The target is the lysine N-acyltransferase MbtK from Micrococcales.

Target sequence: MTDRLLEGERGAEVWRSDVGSGLTAHVLDPVADLDVLHGWVTRPHAGFWGLDGLTRDELRETYEFVESLPTHRAYLVRADGEPVALAQLYHPEDDPVAAAYDARPGDLGVHFFRGSEAVPWTVLGPAMLAFAFAPPAVERLVAEPDARHRAAVARIAASGFELAGEISFDSAYGRKDAVLAFCSRERAEQIFSAAVVR

Starting antibody Fv, numbered sequentially along each chain: VH: EVQLVESGGGLVQPKGSLKLSCATSGFSFGVYLMHWVRQAPGKDLEWVARINPKSQNYATYYAASVKDRITISRDDSQSMLYLEMNSLRSEDTAMYYCVRTFIILHRVHASFWGQGTTLTVSS VL: EIQMTQTTSSLSASLGDRVTISCRASQDIIRMLNWYQQQPDGAVKLLIYYASILSSGVPSRFSGSGSGTDYSLTITNLEQEDIATYFCQQLFRVPWTFGGGTKLEIK

In silico complex, binder last:
């Protein structure tokens, strides 16, 4: 069990926004949420994890595997009950990226996928930071998009992350070149404060 | 249902050439890492080569024992994996397995194996 | 490259027994280790991945454990169908080397 990941049974609400946005986060249910996930990855231009070629069974198996890991959790984010995003959170020290940067005990790796345009990014982005920092043990978020995926790098920077340069490390696919990015708890709290005033 | 069916094995003379094929079905071939594993009679399993999916630029990797003599390739439109082998030696005699590997989170390997095809390099 | 050692090449046990098969890596492989069952006819099946996760359809009497350099596969309540050769494989660094295998026989 980990103190950086919110835990619960499949489908359980584990986080709720304090600012009245109607946003909640739920432990992903690989069976019950499958239609939503498959619908998202089959849309034109979804770009969702590179999963657009997977069958429903393959997609379910992928998230059942993620569910089985003590170091990873997937969450479905809902706006007034409607699914809007998928968040995948993980321990970077248990990932190949740990060979390429000085991992700290309070680091939490993040992958975030927007599934719906129903909530503007100006609302969703700050909420996702608040959600990721909900466990007190989380002190800093870590992102490591592929350096060749310029849109992903730009999106991370626009979300308030500080880019820390390119890194290279061995991964399961071979050598990966990535852009390392961080968001501290302090910086995220400034973003929360700005979002609330608006 | 997932199927991996190897073919193209057989008897070949030393220094000869051969191309093994693996016909796949029942899954989205293009998103998977594919590799070959072999086993000489009475010996251990030996990893031979792999080819990454398109999203990873089809990068290839080879065991030192076969480097410069073999080429792994794939045709995503036909869902086919290939192993082209040249300058064959007696130690290349083995059962060759086509192996599908799905990699999750850059670290975990869920594999599925074909039944294998036998290559024999005669004297 | 990373050497994988299974020091026991052959094992005899009785039906219903508990057996443990060991696998040692020459360096830390961060749990990136799979266990395979190879039948006498040559068919290979994934049993365990990421050191301890049971592959779909594999009976719960199989389990894996370990970290760092030392890993093991445990079979409880041994059955006739468990007659096979068991291999470990590291997937941390290319080349993805295998252990030498442990042949399991029922007395």

Every structure and every effect on binding described here comes from computation rather than experiment.

## Step 1: VH 28 and VH 31

With VH serine 28 to leucine and VH valine 31 to tryptophan, predicted binding comes out far weaker than for the starting design, our initial reference. In that design, VH Ser28 hydrogen bonds to the backbone of target Gly53, while VH Val31 rests against target Gly53 and Leu54. Leucine has no hydroxyl for that bond, and tryptophan may crowd the loop. The variant has no reliable pose, so both explanations are inferences.

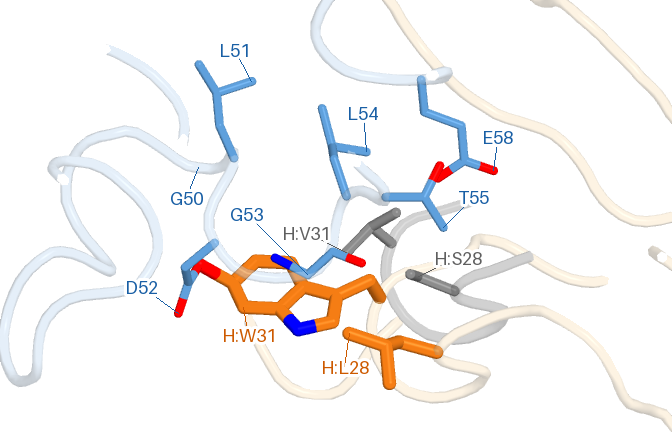
VH serine 28 to leucine and valine 31 to tryptophan near target Gly53 and Leu54, with old side chains gray, new ones orange and target residues blue. Here and below, any dashes link polar atoms that lie close in one sampled model; the text counts only contacts that most of the models share.

## Step 2: VH 105 and VH 106

As long as VH leucine 105 to aspartate and VH histidine 106 to valine are included, the binder is expected to underperform the reference badly. In CDR-H3, Leu105 lies against target Val66 and His72, and His106 touches target Tyr173 and makes a backbone hydrogen bond with target Ala172. Burying a charge in place of leucine is plausibly costly, but the variant cannot be placed with confidence, and valine may share the blame.

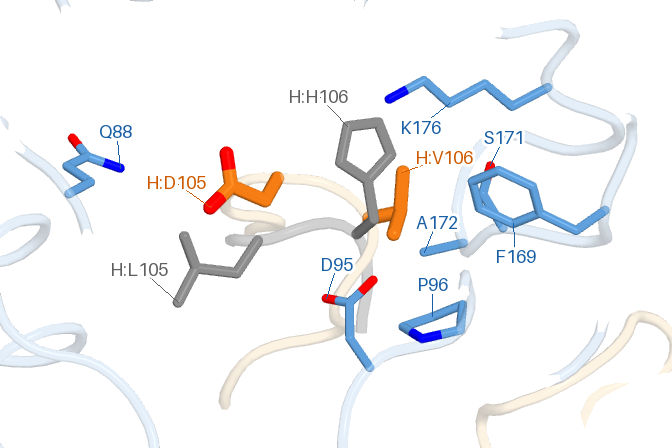
VH leucine 105 to aspartate and histidine 106 to valine, with target Gln88, Asp95, Phe169 and Ala172.

## Step 3: VH 104 and VL 53

Grafting VH isoleucine 104 to leucine and VL isoleucine 53 to tyrosine onto the reference greatly loosens its predicted grip. Both isoleucines contact Phe65 on a target helix, and VH Ile104 also meets target Thr62. Leucine branches differently and tyrosine is larger, so either could spoil the fit, though no dependable pose shows how.

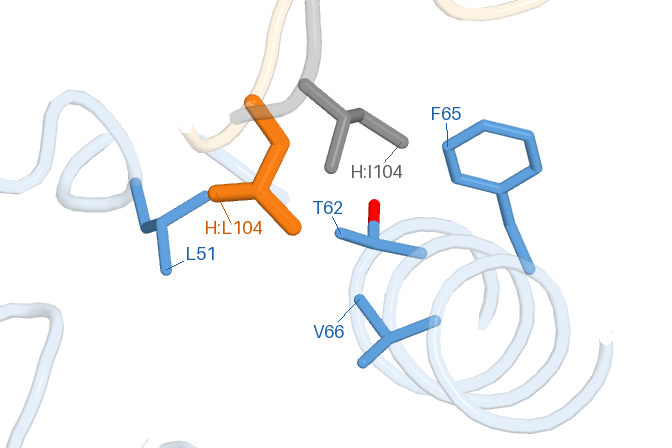
VH isoleucine 104 to leucine beside target Thr62, Phe65 and Val66.

## Step 4: VH 56 and VH 104

Applied to the reference, VH glutamine 56 to threonine and VH isoleucine 104 to leucine disfavor predicted binding. Gln56 in CDR-H2 leans on target Tyr173, which a shorter threonine might not reach. The helix contact at VH 104 is altered again, and the new pose is uncertain.

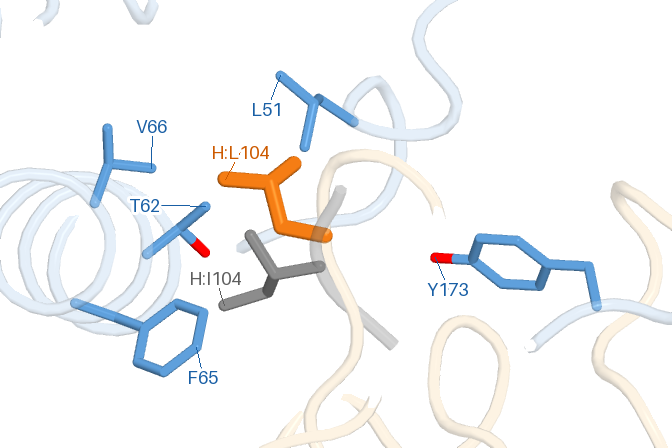
VH isoleucine 104 to leucine, shown with target Thr62, Phe65 and Tyr173.

## Step 5: VH 33 and VH 104

After VH leucine 33 to arginine and VH isoleucine 104 to leucine, the computed affinity is much lower. VH Leu33 only grazes target Ala172 and Tyr173, and a long, charged arginine may be hard to accommodate there. No trustworthy pose emerges. VH Leu104 has now lost with three different partners, which suggests that isoleucine's shape matters without isolating its effect.

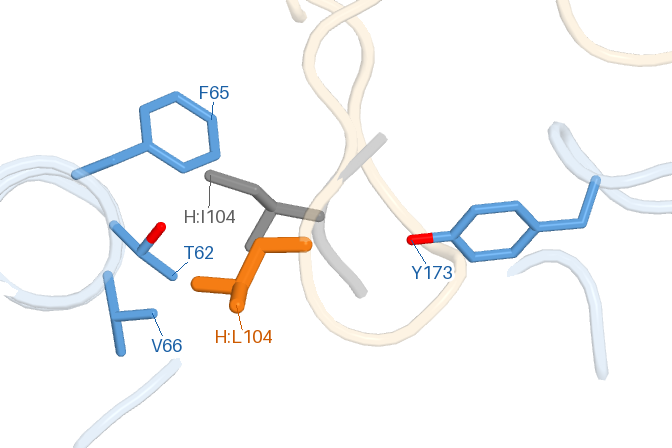
VH isoleucine 104 to leucine, with target Thr62, Phe65, Val66 and Tyr173.

## Step 6: VH 28 and VL 50

With VH serine 28 to proline and VL tyrosine 50 to leucine installed, the binder is predicted to be far inferior. Proline removes the hydroxyl that bonds to target Gly53 and constrains the CDR-H1 backbone. VL Tyr50 only brushes target Leu69, so the serine looks the likelier loss, but the binding mode is too uncertain to tell.

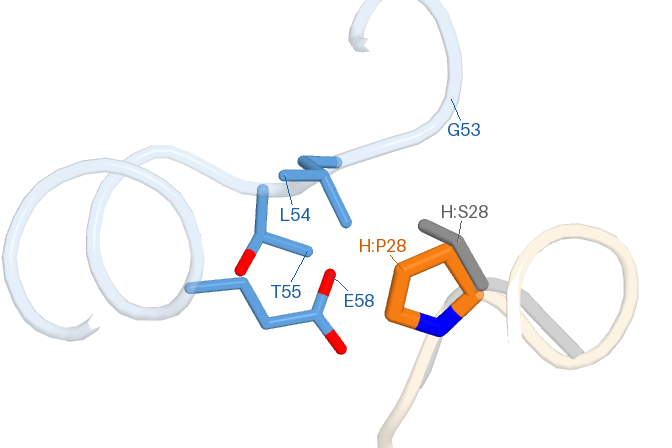
VH serine 28 to proline near target Gly53 and Glu58, with the variant laid onto the earlier design's pose.

## Step 7: VL 50 and VL 53

With VL tyrosine 50 to tryptophan and VL isoleucine 53 to leucine, predicted binding comes out about equal to the reference. VL Trp50 stays marginal, skimming target Leu69 and now Asp94, while VL Leu53 loses isoleucine's contact with target Phe65. Elsewhere, VH Arg107 gains a salt bridge to target Asp95 and VL Ile30 reaches target Pro96. Gains and losses may cancel, and neither change is kept.

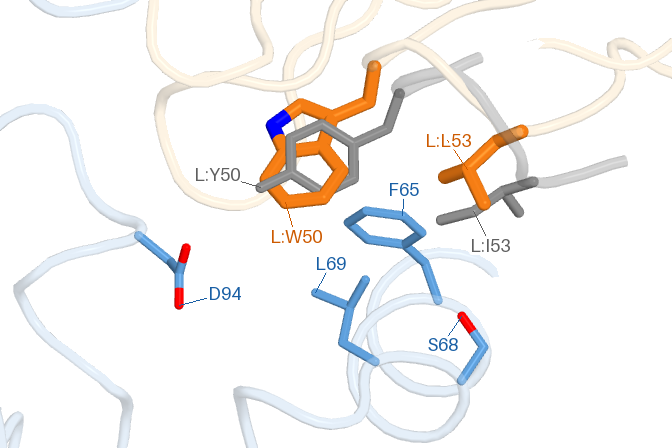
VL tyrosine 50 to tryptophan and isoleucine 53 to leucine near target Phe65, Leu69 and Asp94.

## Step 8: VH 28 and VH 56

As long as VH serine 28 to glutamate and VH glutamine 56 to methionine are included, the binder should fall far behind the reference in modelled binding. Glutamate replaces a small hydrogen bond donor with a negative charge near target Glu58, and methionine alters the contact with target Tyr173. Repulsion is plausible, but there is no credible pose to check it against.

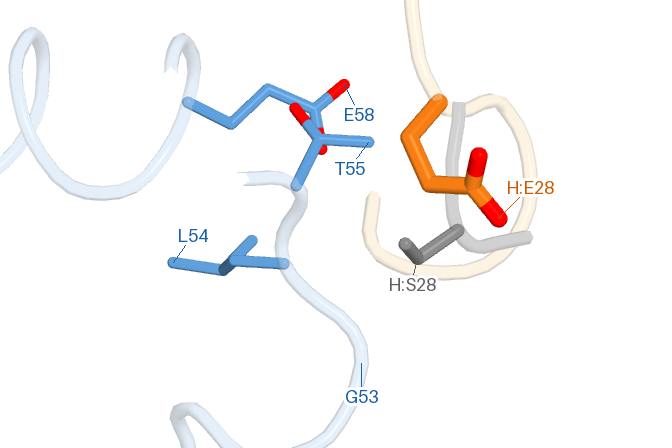
VH serine 28 to glutamate near target Gly53, Thr55 and Glu58.

## Step 9: VH 28 and VH 33

Grafting VH serine 28 to phenylalanine and VH leucine 33 to phenylalanine onto the reference loosens its computed grip. The first ring gives up the hydrogen bond to target Gly53, and the second adds bulk where leucine scarcely meets target Ala172 and Tyr173. The pose is unresolved, so contacts cannot explain why this loss is milder than the earlier ones involving VH 28.

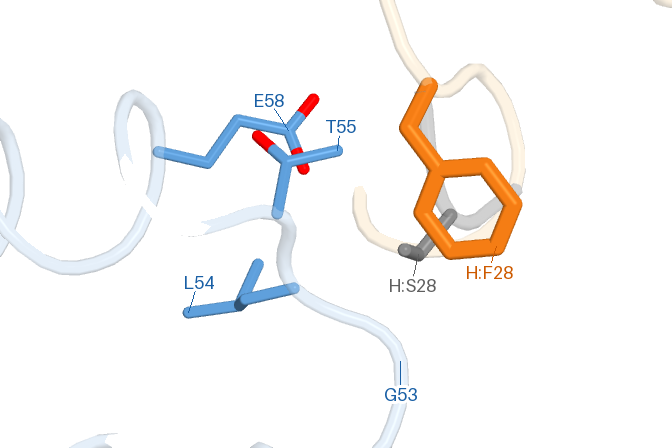
VH serine 28 to phenylalanine beside target Gly53, Leu54 and Glu58.

## Step 10: VH 105 and VL 93

Applied to the reference, VH leucine 105 to phenylalanine and VL arginine 93 to isoleucine strongly favor predicted binding. VH Phe105 keeps leucine's contacts with target Val66 and His72 and extends to Trp49, Gln88 and His111. That looks like a pocket which leucine underfills and whose aromatic lining suits a ring. In CDR-L3, Ile93 settles against target Asp170, whereas arginine had no stable contact.

The surrounding interface shifts too. VH Tyr32, Phe102 and Ile104 gain contacts with target Leu54, Leu51 and Val66, respectively. VH Pro53 leaves target Tyr173, VH Val108 leaves target Phe65, and VH His106 loses its backbone bond to target Ala172. Pocket filling is an attractive explanation, but the two changes share the credit. Both enter the new reference.

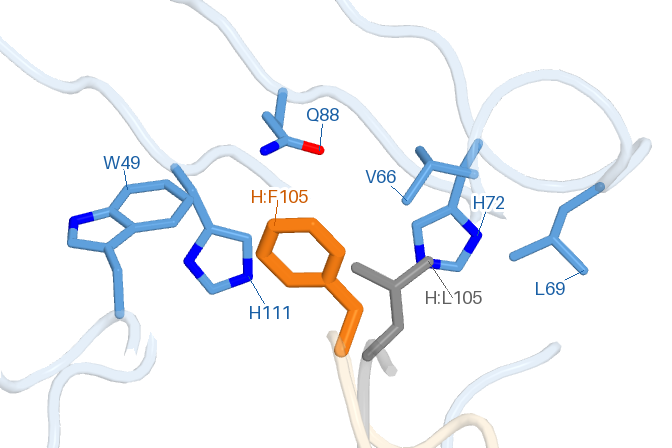
VH leucine 105 to phenylalanine among target Trp49, Val66, His72, Gln88 and His111.

## Step 11: VH 52 and VH 107

After VH asparagine 52 to glutamine and VH arginine 107 to tyrosine, the predicted affinity is higher. VH 52 makes only glancing contact with target Tyr173 either way. In the current reference, VH Arg107 lies on target Phe65 and Leu69, bonds to the backbone of target Asp94 and forms a salt bridge with target Asp95.

Tyrosine gives up the salt bridge but keeps the rest, adding packing against target His72 and a hydrogen bond to target Thr71. A ring with a polar tip seems to suit this mixed surface, although it is not tested alone. Both changes carry forward into the reference.

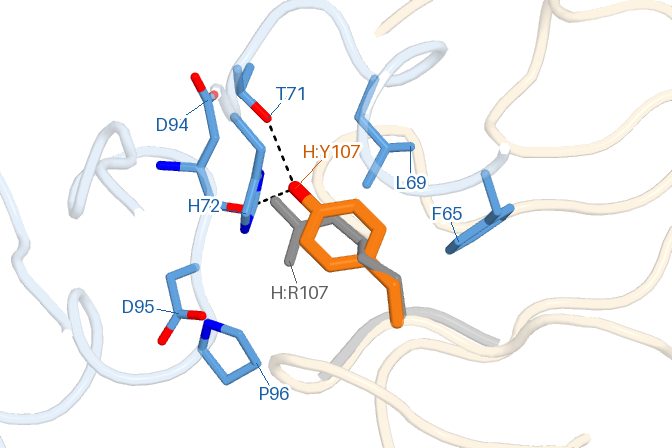
VH arginine 107 to tyrosine with target Phe65, Leu69, Thr71, His72, Asp94 and Asp95.

## Step 12: VH 107 and VH 109

With VH tyrosine 107 to serine and VH histidine 109 to threonine installed, the binder is expected to prove inferior. Both smaller side chains retain only target Phe65. Serine loses the packing on target Leu69 and His72 and the bonds to Thr71 and Asp94, while threonine loses target Thr62. VL Tyr49 also drops its hydrogen bond to target Ser68. VH Phe105 picks up target Tyr90, which apparently does not compensate. The reference stands.

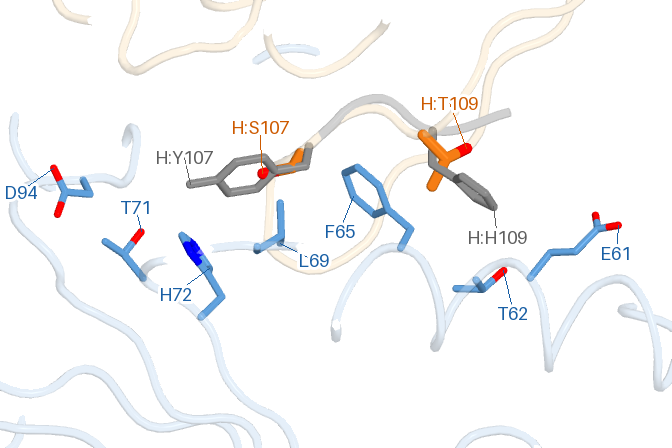
VH tyrosine 107 to serine and histidine 109 to threonine near target Thr62, Phe65, Leu69 and Thr71.

## Step 13: VH 28 and VH 102

With VH serine 28 to aspartate and VH phenylalanine 102 to leucine, predicted binding comes out much weaker than for the reference. VH Ser28 now hydrogen bonds to target Glu58 as well as Gly53. Aspartate loses those bonds and puts a like charge beside Glu58. VH Leu102 touches target Glu61 instead of the hydrophobic Leu51 and Leu54.

VH Tyr32, Ile103 and Ile104 also lose contact with target Leu54, Ala172 and Val66, respectively. Repulsion and poorer packing probably both contribute, and the changes are discarded.

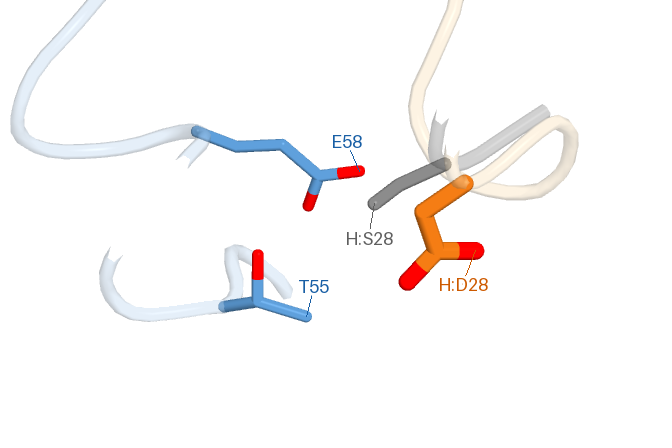
VH serine 28 to aspartate near target Thr55 and Glu58, with the old binder laid onto the new pose.

## Step 14: VH 32 and VL 92

As long as VH tyrosine 32 to histidine and VL phenylalanine 92 to proline are included, the binder is predicted to track the reference closely. VH His32 only grazes target Leu54 and Glu58, losing tyrosine's packing and its hydrogen bond to Glu58. VL Pro92 gives up contact with target Pro96 but keeps the backbone bond to target Ala172. VH Phe105 gains target Phe113, while VH Tyr107 loses its bond to target Asp94. These contacts do not readily explain a tie, and the reference is retained.

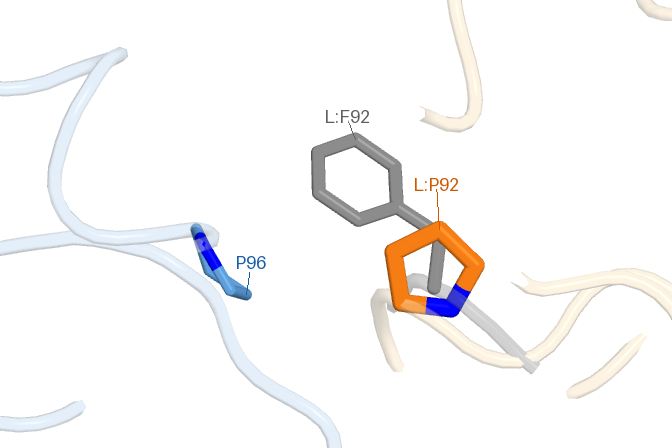
VL phenylalanine 92 to proline beside target Pro96.

## The resulting design

The best design is the one from step 11, carrying VH Gln52, Phe105 and Tyr107 and VL Ile93. Its interface is confidently modelled, and its predicted binding is far stronger than at the start.

Final sequence: VH: EVQLVESGGGLVQPKGSLKLSCATSGFSFGVYLMHWVRQAPGKDLEWVARIQPKSQNYATYYAASVKDRITISRDDSQSMLYLEMNSLRSEDTAMYYCVRTFIIFHYVHASFWGQGTTLTVSS VL: EIQMTQTTSSLSASLGDRVTISCRASQDIIRMLNWYQQQPDGAVKLLIYYASILSSGVPSRFSGSGSGTDYSLTITNLEQEDIATYFCQQLFIVPWTFGGGTKLEIK

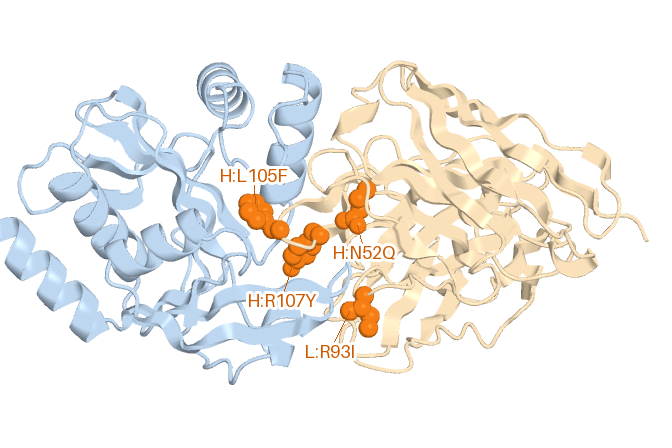
The final complex, with the target pale blue, the binder pale orange and the side chains that differ from the start as orange spheres.

## What this target wants

The predictions favor an interface centered on CDR-H3, though every preference comes from paired changes. VH 105 suits an aromatic ring in the pocket around target Trp49, His72 and His111. VH 107 suits a ring with a hydrogen bonding tip, spanning target Phe65, Leu69 and Thr71. They are supported by VH Ile104 and His109 on the Thr62 and Phe65 helix of the target, VH Phe102 on target Leu51 and Leu54, and VH His106 bonding to target Asp95 and Lys176.

Around that center, the models favor a small hydroxyl at VH 28, facing target Gly53 and Glu58. VH Arg50 and Ile103 hold target Ala172 and Tyr173, and VL Ile93 lies against target Asp170 and Ser171. VH 32 and VL 92 appear more forgiving, as does the tryptophan and leucine pairing at VL 50 and 53.

The predictions argue against acidic, bulky or proline replacements at VH 28, aspartate at VH 105, leucine at VH 102 or 104, and shrinking VH 107 and 109 together.